The target was a DNA-binding protein from Rhodobacterales.

Target sequence: MTAAATNLYLSVDQVALRYNVSKDSIWRWKRKGDFPAPVKLGGTTTRWRLADIEQWEVELACGFVASLSFEPDALMGR

Starting nanobody, numbered sequentially rather than by an antibody scheme: QVQLVETGGGSVQAGDSLTLSCAASERIAGLIVMGWYRQVPGKEREPVAALLWTGRPVNYADSVEGRFTISRDNAKNTMYLRMSSLKPEDTAVYYCAADVIDDDGRYYIYWGQGTQVTVSS

In silico complex, binder last:
């Protein structure tokens, strides 16, 4: 018996908890275009597929490591 | 606001092991990735290892694969780099970094101040 990958679906509350941010932040991230798009379950319920979230995280991590944009001194806003 | 503090650096001999720690002052909002970087004086900083906020490793530099292990203790907001089979070419200042997304969707990188690792032959 093959263990089938069951796609987990996260509510906006669960996504916000995942990153320790507000729900409003999750909607802003989606609006800006880089965060994964949600799906509709049963045609009415908005959720994020965990697999899409995890893929997005991996892609950011790979870009983060491969990019030479990391700097030892980040003079964040002054 | 968030401060990253590296500890565990020092002087060792080739073949020895050393574990670096990077403690965050608090649970980091918007945390996506943490990683270790190193810099030899006169050279550009290079990535060493990175993991997702969940603690899942996502990359190792070819020069350290099989010798270094990155990990995170979620309960302590602390990331580790276990370095084994150290070589003189591993001598560098090691920095931890955290890549975060703020409320407005902007990407920020928090850096620690670095910890020296010196490996003598």

All structures and binding effects described here were computed, not observed in experiments.

## Ile28→Phe + Val33→Phe

In the binder's CDR1, Ile28 grazed the target's Tyr19 and Asn20, while Val33 rested against target Ala61 and Phe64. With both changed to phenylalanine, predicted binding held steady. Phe28 remained peripheral and Phe33 added target Leu60, so the rings seemed tolerated without being useful. The starting sequence remained the working design.

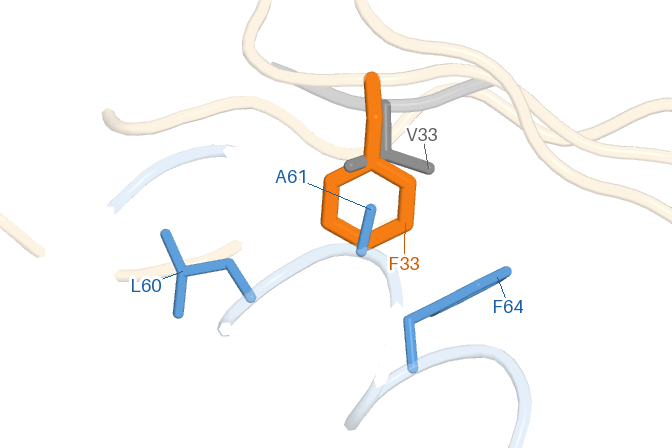
Val33→Phe, with the old side chain in gray, the new one in orange, and target Leu60, Ala61 and Phe64 in blue. Throughout, dashed lines are the polar contacts of just the one model drawn; the text follows the consensus of the predictions, so the two can differ.

## Ala29→Trp + Ile101→Trp

Binder Ala29 brushed target Tyr19, Asn20 and Val21, and Ile101 in CDR3 lay against target Trp29 and Trp56. This mutant was predicted to bind about as well as the working design. The new rings gained contacts, including target Ser22 and Asp34, but binder Trp53 lost its hydrogen bond to target Glu57 and nearby packing, possibly cancelling the gains.

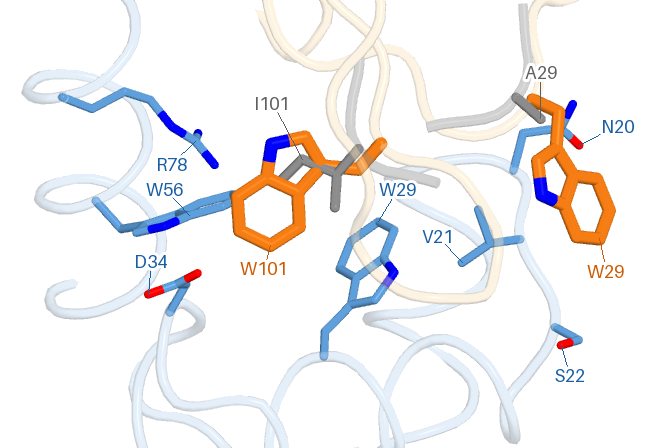
Ala29→Trp + Ile101→Trp, with target Asn20, Val21, Ser22, Trp29, Asp34 and Trp56.

## Arg106→Lys

Arg106 in CDR3 only just reached target Lys32. With lysine in its place, modelled binding was maintained. The new side chain found no lasting partner, suggesting that the original contact had contributed little.

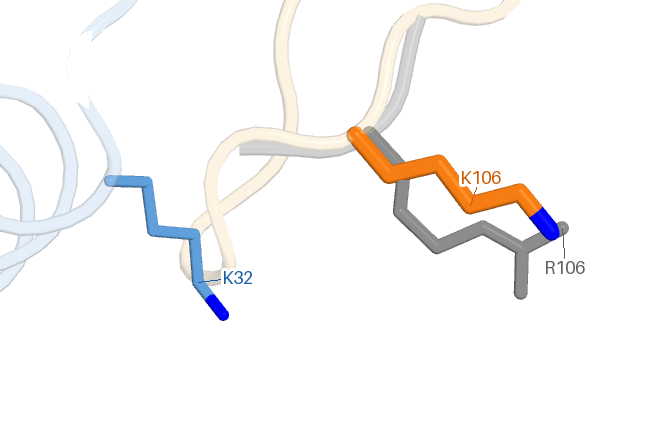
Arg106→Lys, shown with target Lys32.

## Ala29→Ser + Tyr107→Arg

Binder Ala29 sat at the edge of the target's Asn20 loop, and binder Tyr107 leaned on target Leu60. The predicted change for this pair was an increase in binding, and the mutant became the working design.

Ser29 hydrogen-bonded to both the backbone and side chain of target Asn20, while Arg107 only skimmed target Leu60 and Phe64. Binder Tyr37 and Ala50 also gained contacts with that phenylalanine. A small hydroxyl plausibly suited the polar loop, but neither substitution was tried alone, so the credit could not be divided.

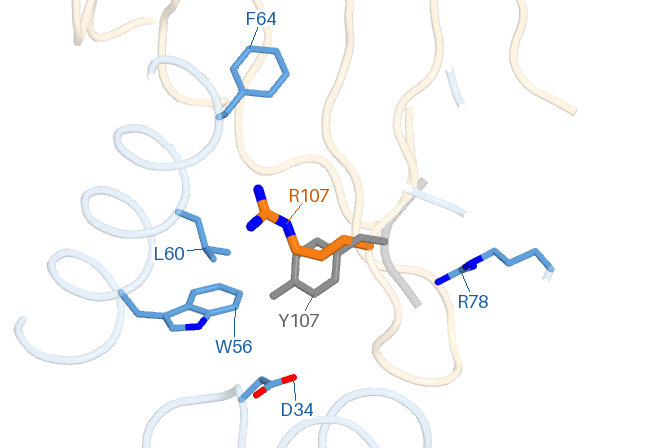
Tyr107→Arg, with target Asp34, Trp56, Leu60, Phe64 and Arg78.

## Val33→Asp

Binder Val33 sat against the nonpolar target residues Ala61 and Phe64. For Val33→Asp, computed binding was lower. Aspartate kept both neighbors and even hydrogen-bonded to the Ala61 backbone, but binder Tyr37 and Ala50 lost their new contacts with target Phe64. Stripping water from a carboxylate in this greasy patch probably cost more than the hydrogen bond repaid.

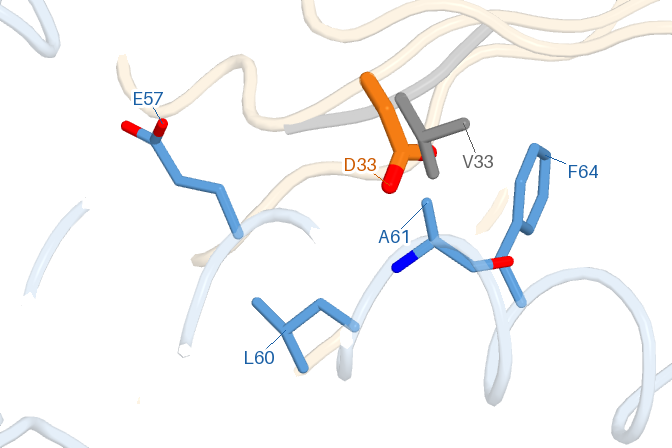
Val33→Asp, with target Glu57, Leu60, Ala61 and Phe64.

## Ile101→Val

Binder Ile101 touched the rings of target Trp29 and Trp56. The valine mutant was no different from the working design in predicted binding. Valine reached both rings too, so isoleucine's extra carbon appeared dispensable.

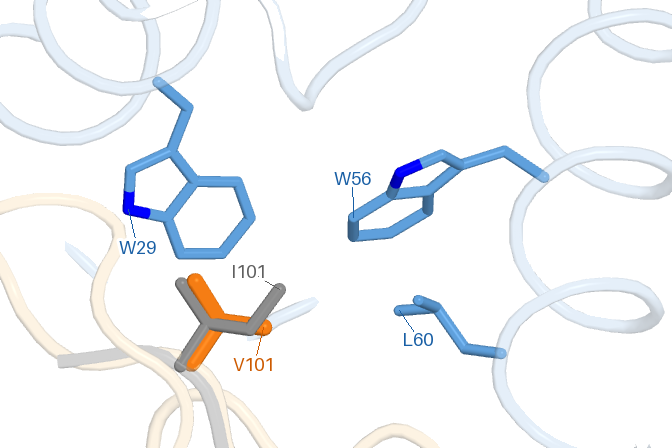
Ile101→Val, with target Trp29, Trp56 and Leu60.

## Asp104→Leu

Asp104 in CDR3 formed a salt bridge with target Arg28. With leucine there, binding was expected to stay about the same. The bridge disappeared, leaving only glancing contact with target Arg28 and Lys32. Salt bridges often add little when water competes for both charges, which may have been the case here.

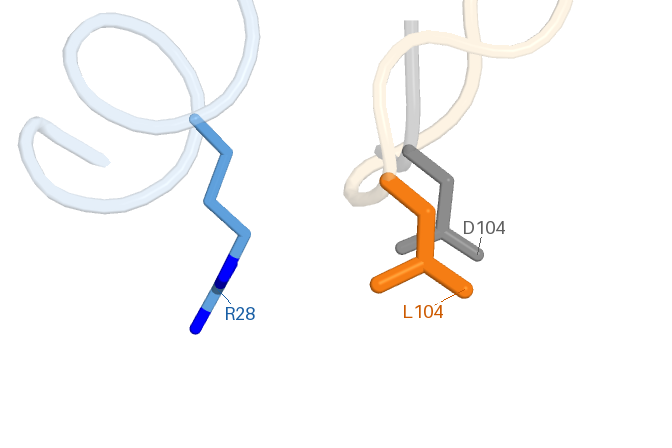
Asp104→Leu, shown with target Arg28.

## Arg107→Val

Binder Arg107 made light contact with target Leu60 and Phe64. The computed effect of swapping it for valine was a decrease in binding. This mutant could not be placed reliably on the target, so there were no trustworthy contacts to explain the drop.

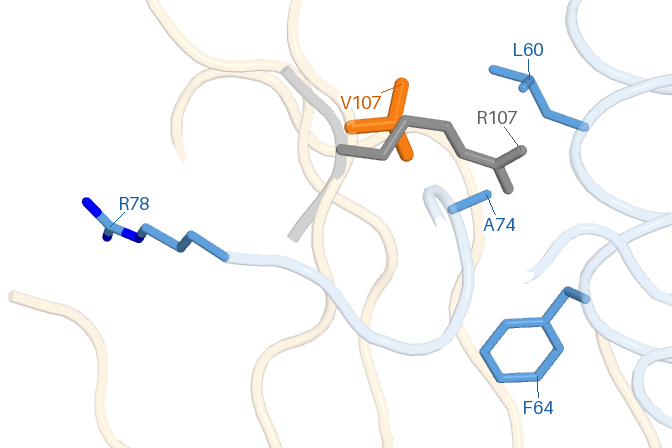
Arg107→Val, with target Leu60, Phe64, Ala74 and Arg78.

## Ile101→Asn

This substitution put a polar amide where binder Ile101 met target Trp29 and Trp56. Predicted binding was steady. Asparagine kept the first contact and lost the second. With tryptophan and valine also tolerated, the position seemed to care little about size or polarity.

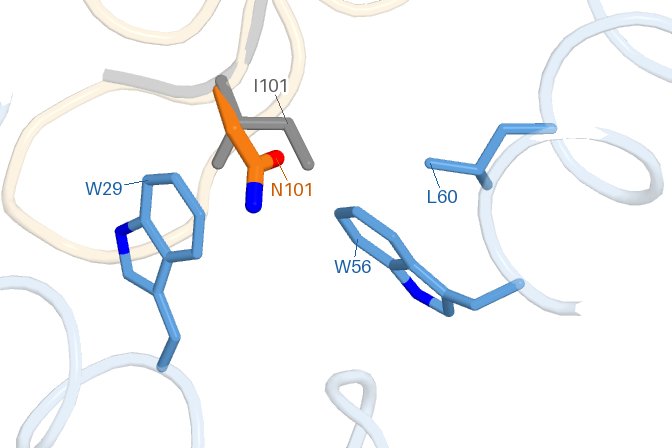
Ile101→Asn, with target Trp29, Trp56 and Leu60.

## Arg56→Lys + Asp99→Thr

Arg56 in CDR2 had no regular partner on the target, whereas Asp99 in CDR3 lay against target Phe64. The double mutant was predicted to be a weaker binder than the working design. Lys56 was equally unengaged and Thr99 still met the same ring, so the contacts did not account for the loss.

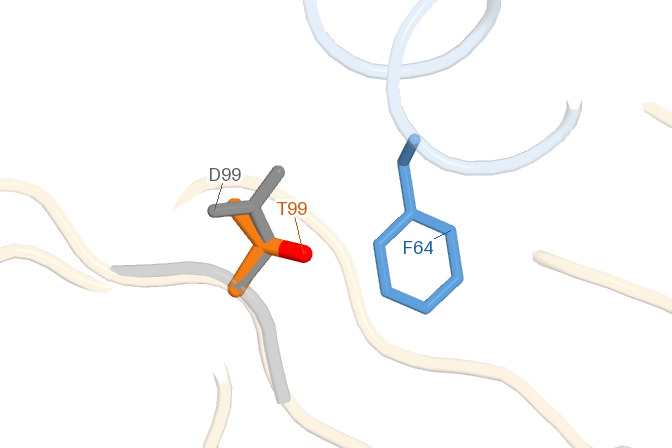
Asp99→Thr, shown with target Phe64.

## Asp99→Leu

Binder Asp99, with its charge beside target Phe64, was next replaced on its own. With leucine there, modelled binding was enhanced, and the substitution joined the working design.

Leu99 touched target Leu60 as well as Phe64, and binder Tyr37 picked up target Leu68. A nonpolar side chain long enough to span this patch was the likely advantage. The shorter, polar threonine had also removed the charge, but had not reached Leu60.

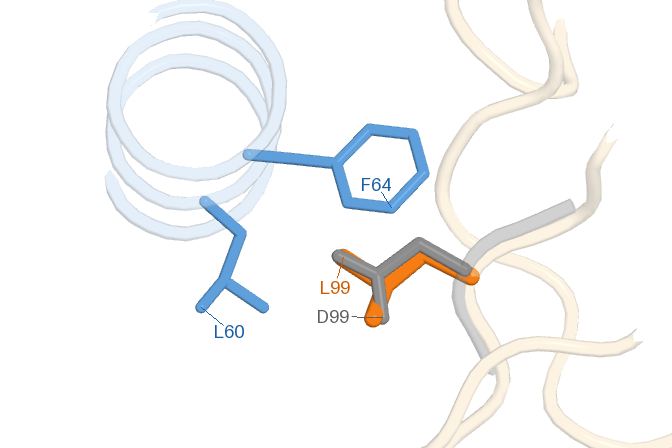
Asp99→Leu, with target Leu60 and Phe64.

## Gly30→Leu

Gly30 in CDR1 shared a backbone-to-backbone hydrogen bond with target Tyr19. The predicted change for Gly30→Leu was a large decrease in binding. Leucine pressed against target Asn20, the backbone bond vanished, and binder Ser29 and Arg27 lost their hydrogen bonds and packing, respectively, with that asparagine. Glycine's lack of a side chain probably allowed the close approach these interactions needed.

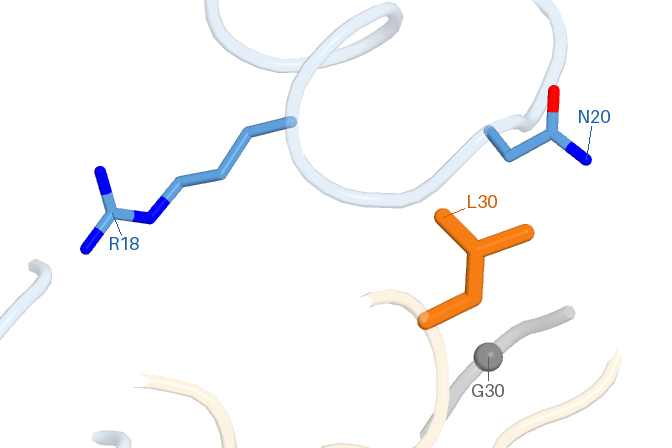
Gly30→Leu, with the old binder laid onto the new pose and target Arg18 and Asn20 shown.

## Tyr110→Asp

Tyr110 in CDR3 rested on Gly77, near the target's C-terminus. For Tyr110→Asp, computed binding was higher, and the substitution was carried forward. Aspartate made no persistent contact with the target, so the contacts left the gain unexplained. Longer-range attraction to the target's terminal Arg78 was conceivable, but only a guess.

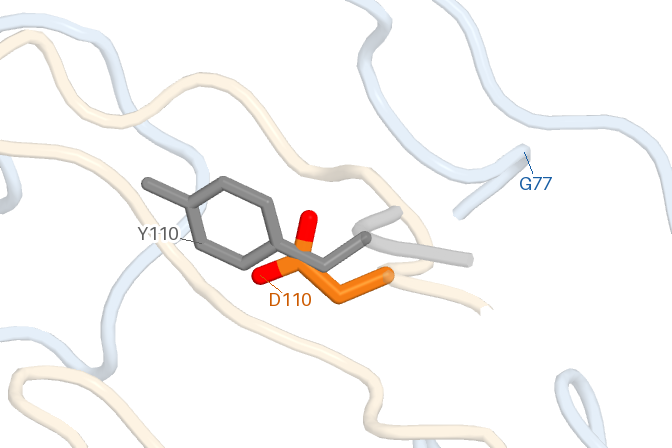
Tyr110→Asp, shown with target Gly77.

## Tyr108→Glu

Nearby, binder Tyr108 had no consistent contact with the target. The glutamate mutant roughly matched the working design in predicted binding. Glu108 found no partner either, although some packing changed elsewhere. Extra negative charge in CDR3 was apparently not a general route to improvement.

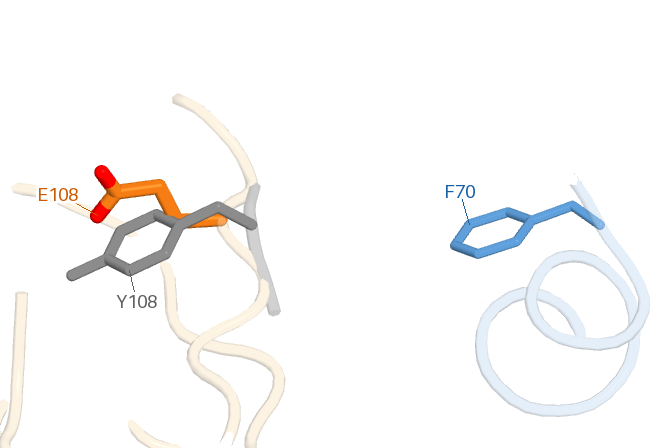
Tyr108→Glu, shown with target Phe70.

## Arg106→Leu

In this working design, binder Arg106 grazed target Asp73. With leucine substituted, predicted binding was maintained. Leu106 settled against target Leu60, but the pose shifted and CDR1 lost hydrogen bonds to the backbone of target Tyr19 and Asn20. The new hydrophobic contact seemed to come at the expense of existing interactions.

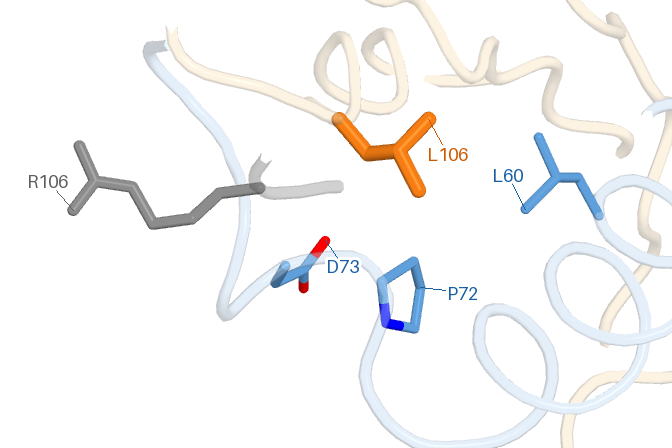
Arg106→Leu, with target Leu60, Pro72 and Asp73.

## Gly35→Phe + Asp104→Tyr

Binder Gly35 lay just within reach of target Phe64, and binder Asp104 paired with target Arg28. The computed effect of replacing both was a decrease in binding.

Phe35 contacted target Ala61, Phe64 and Val65, while Tyr104 only brushed target Arg28 and Lys32. Binder Val33 lost target Phe64, and binder Trp53 lost target Arg18 and Glu57. Since leucine had been tolerated at 104, crowding by Phe35 was the likelier cause, though it was not tested alone.

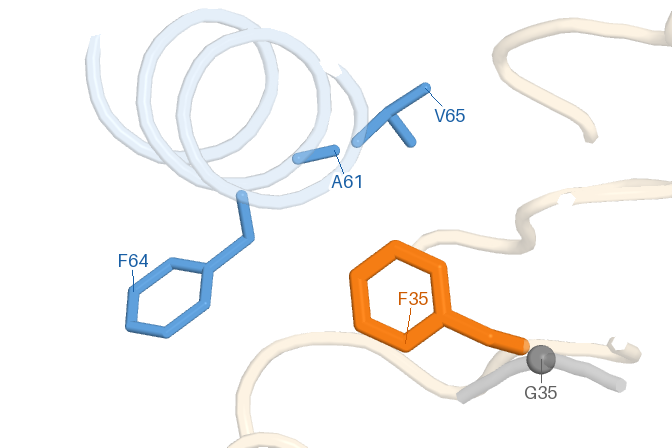
Gly35→Phe, with target Ala61, Phe64 and Val65.

## Ile32→Val

Ile32 in CDR1 nestled among target Tyr19, Trp56, Glu57 and Leu60. For Ile32→Val, modelled binding held steady. Valine kept all but Tyr19, and binder Ile101 regained contact with target Trp56, perhaps compensating for the smaller side chain.

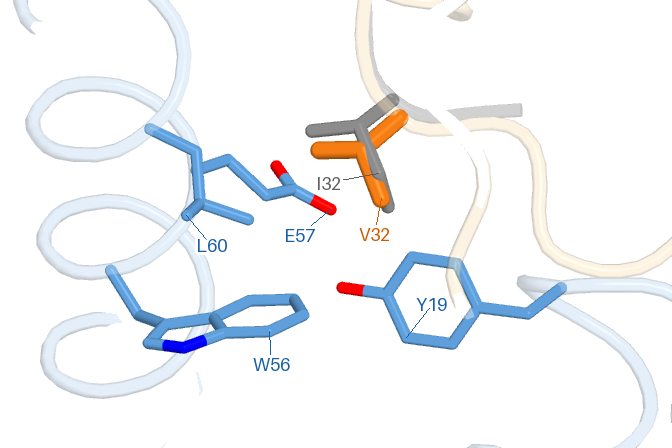
Ile32→Val, with target Tyr19, Trp56, Glu57 and Leu60.

## Arg56→Lys + Asp104→Asn

Binder Arg56 now lightly touched target Val58, and binder Asp104 still bridged to target Arg28. This mutant was predicted to bind much like the working design. Lys56 had no stable partner, and Asn104 only skimmed target Arg28, Trp29 and Lys32. The salt bridge again looked optional, and the tolerance of Lys56 hinted that Asp99→Thr had caused the earlier paired loss.

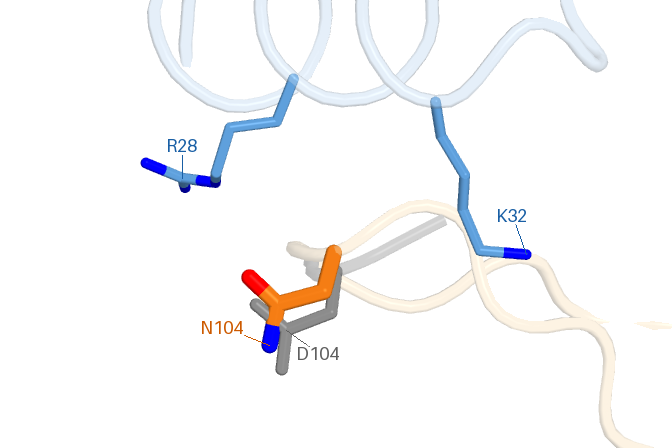
Asp104→Asn, with target Arg28 and Lys32.

## The final design and the target's preferences

The best design carried Ala29→Ser + Asp99→Leu + Tyr107→Arg + Tyr110→Asp. Its predicted binding was far better than that of the starting nanobody, with moderate confidence in the modelled interface.

Final sequence: QVQLVETGGGSVQAGDSLTLSCAASERISGLIVMGWYRQVPGKEREPVAALLWTGRPVNYADSVEGRFTISRDNAKNTMYLRMSSLKPEDTAVYYCAALVIDDDGRRYIDWGQGTQVTVSS

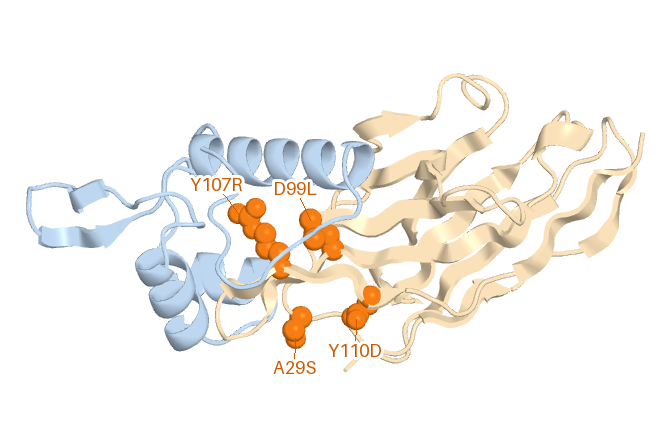
The whole final complex, with the target in pale blue, the binder in pale orange, and side chains that differ from the start as orange spheres.

The predictions favored nonpolar cover for the target's helical patch of Leu60, Ala61 and Phe64, supplied by binder Ile32, Val33, Tyr37, Leu99 and Ile109. They also favored a close polar fit from target Leu17 to Asn20, with hydrogen bonds from binder Arg27, a small Ser29 and the backbone of Gly30. Binder Trp53 linked target Arg18 and Glu57.

In CDR3, positions 101, 104, 106 and 108 accepted quite different side chains with no predicted gain. Arginine was preferred to valine at 107 and aspartate to tyrosine at 110, for reasons the contacts did not reveal.

The predictions argued against a negative charge at binder position 33, a short polar or acidic side chain at 99, and bulk at 30 and probably 35. Added hydrophobic contact looked most useful when it left the surrounding hydrogen bonds intact.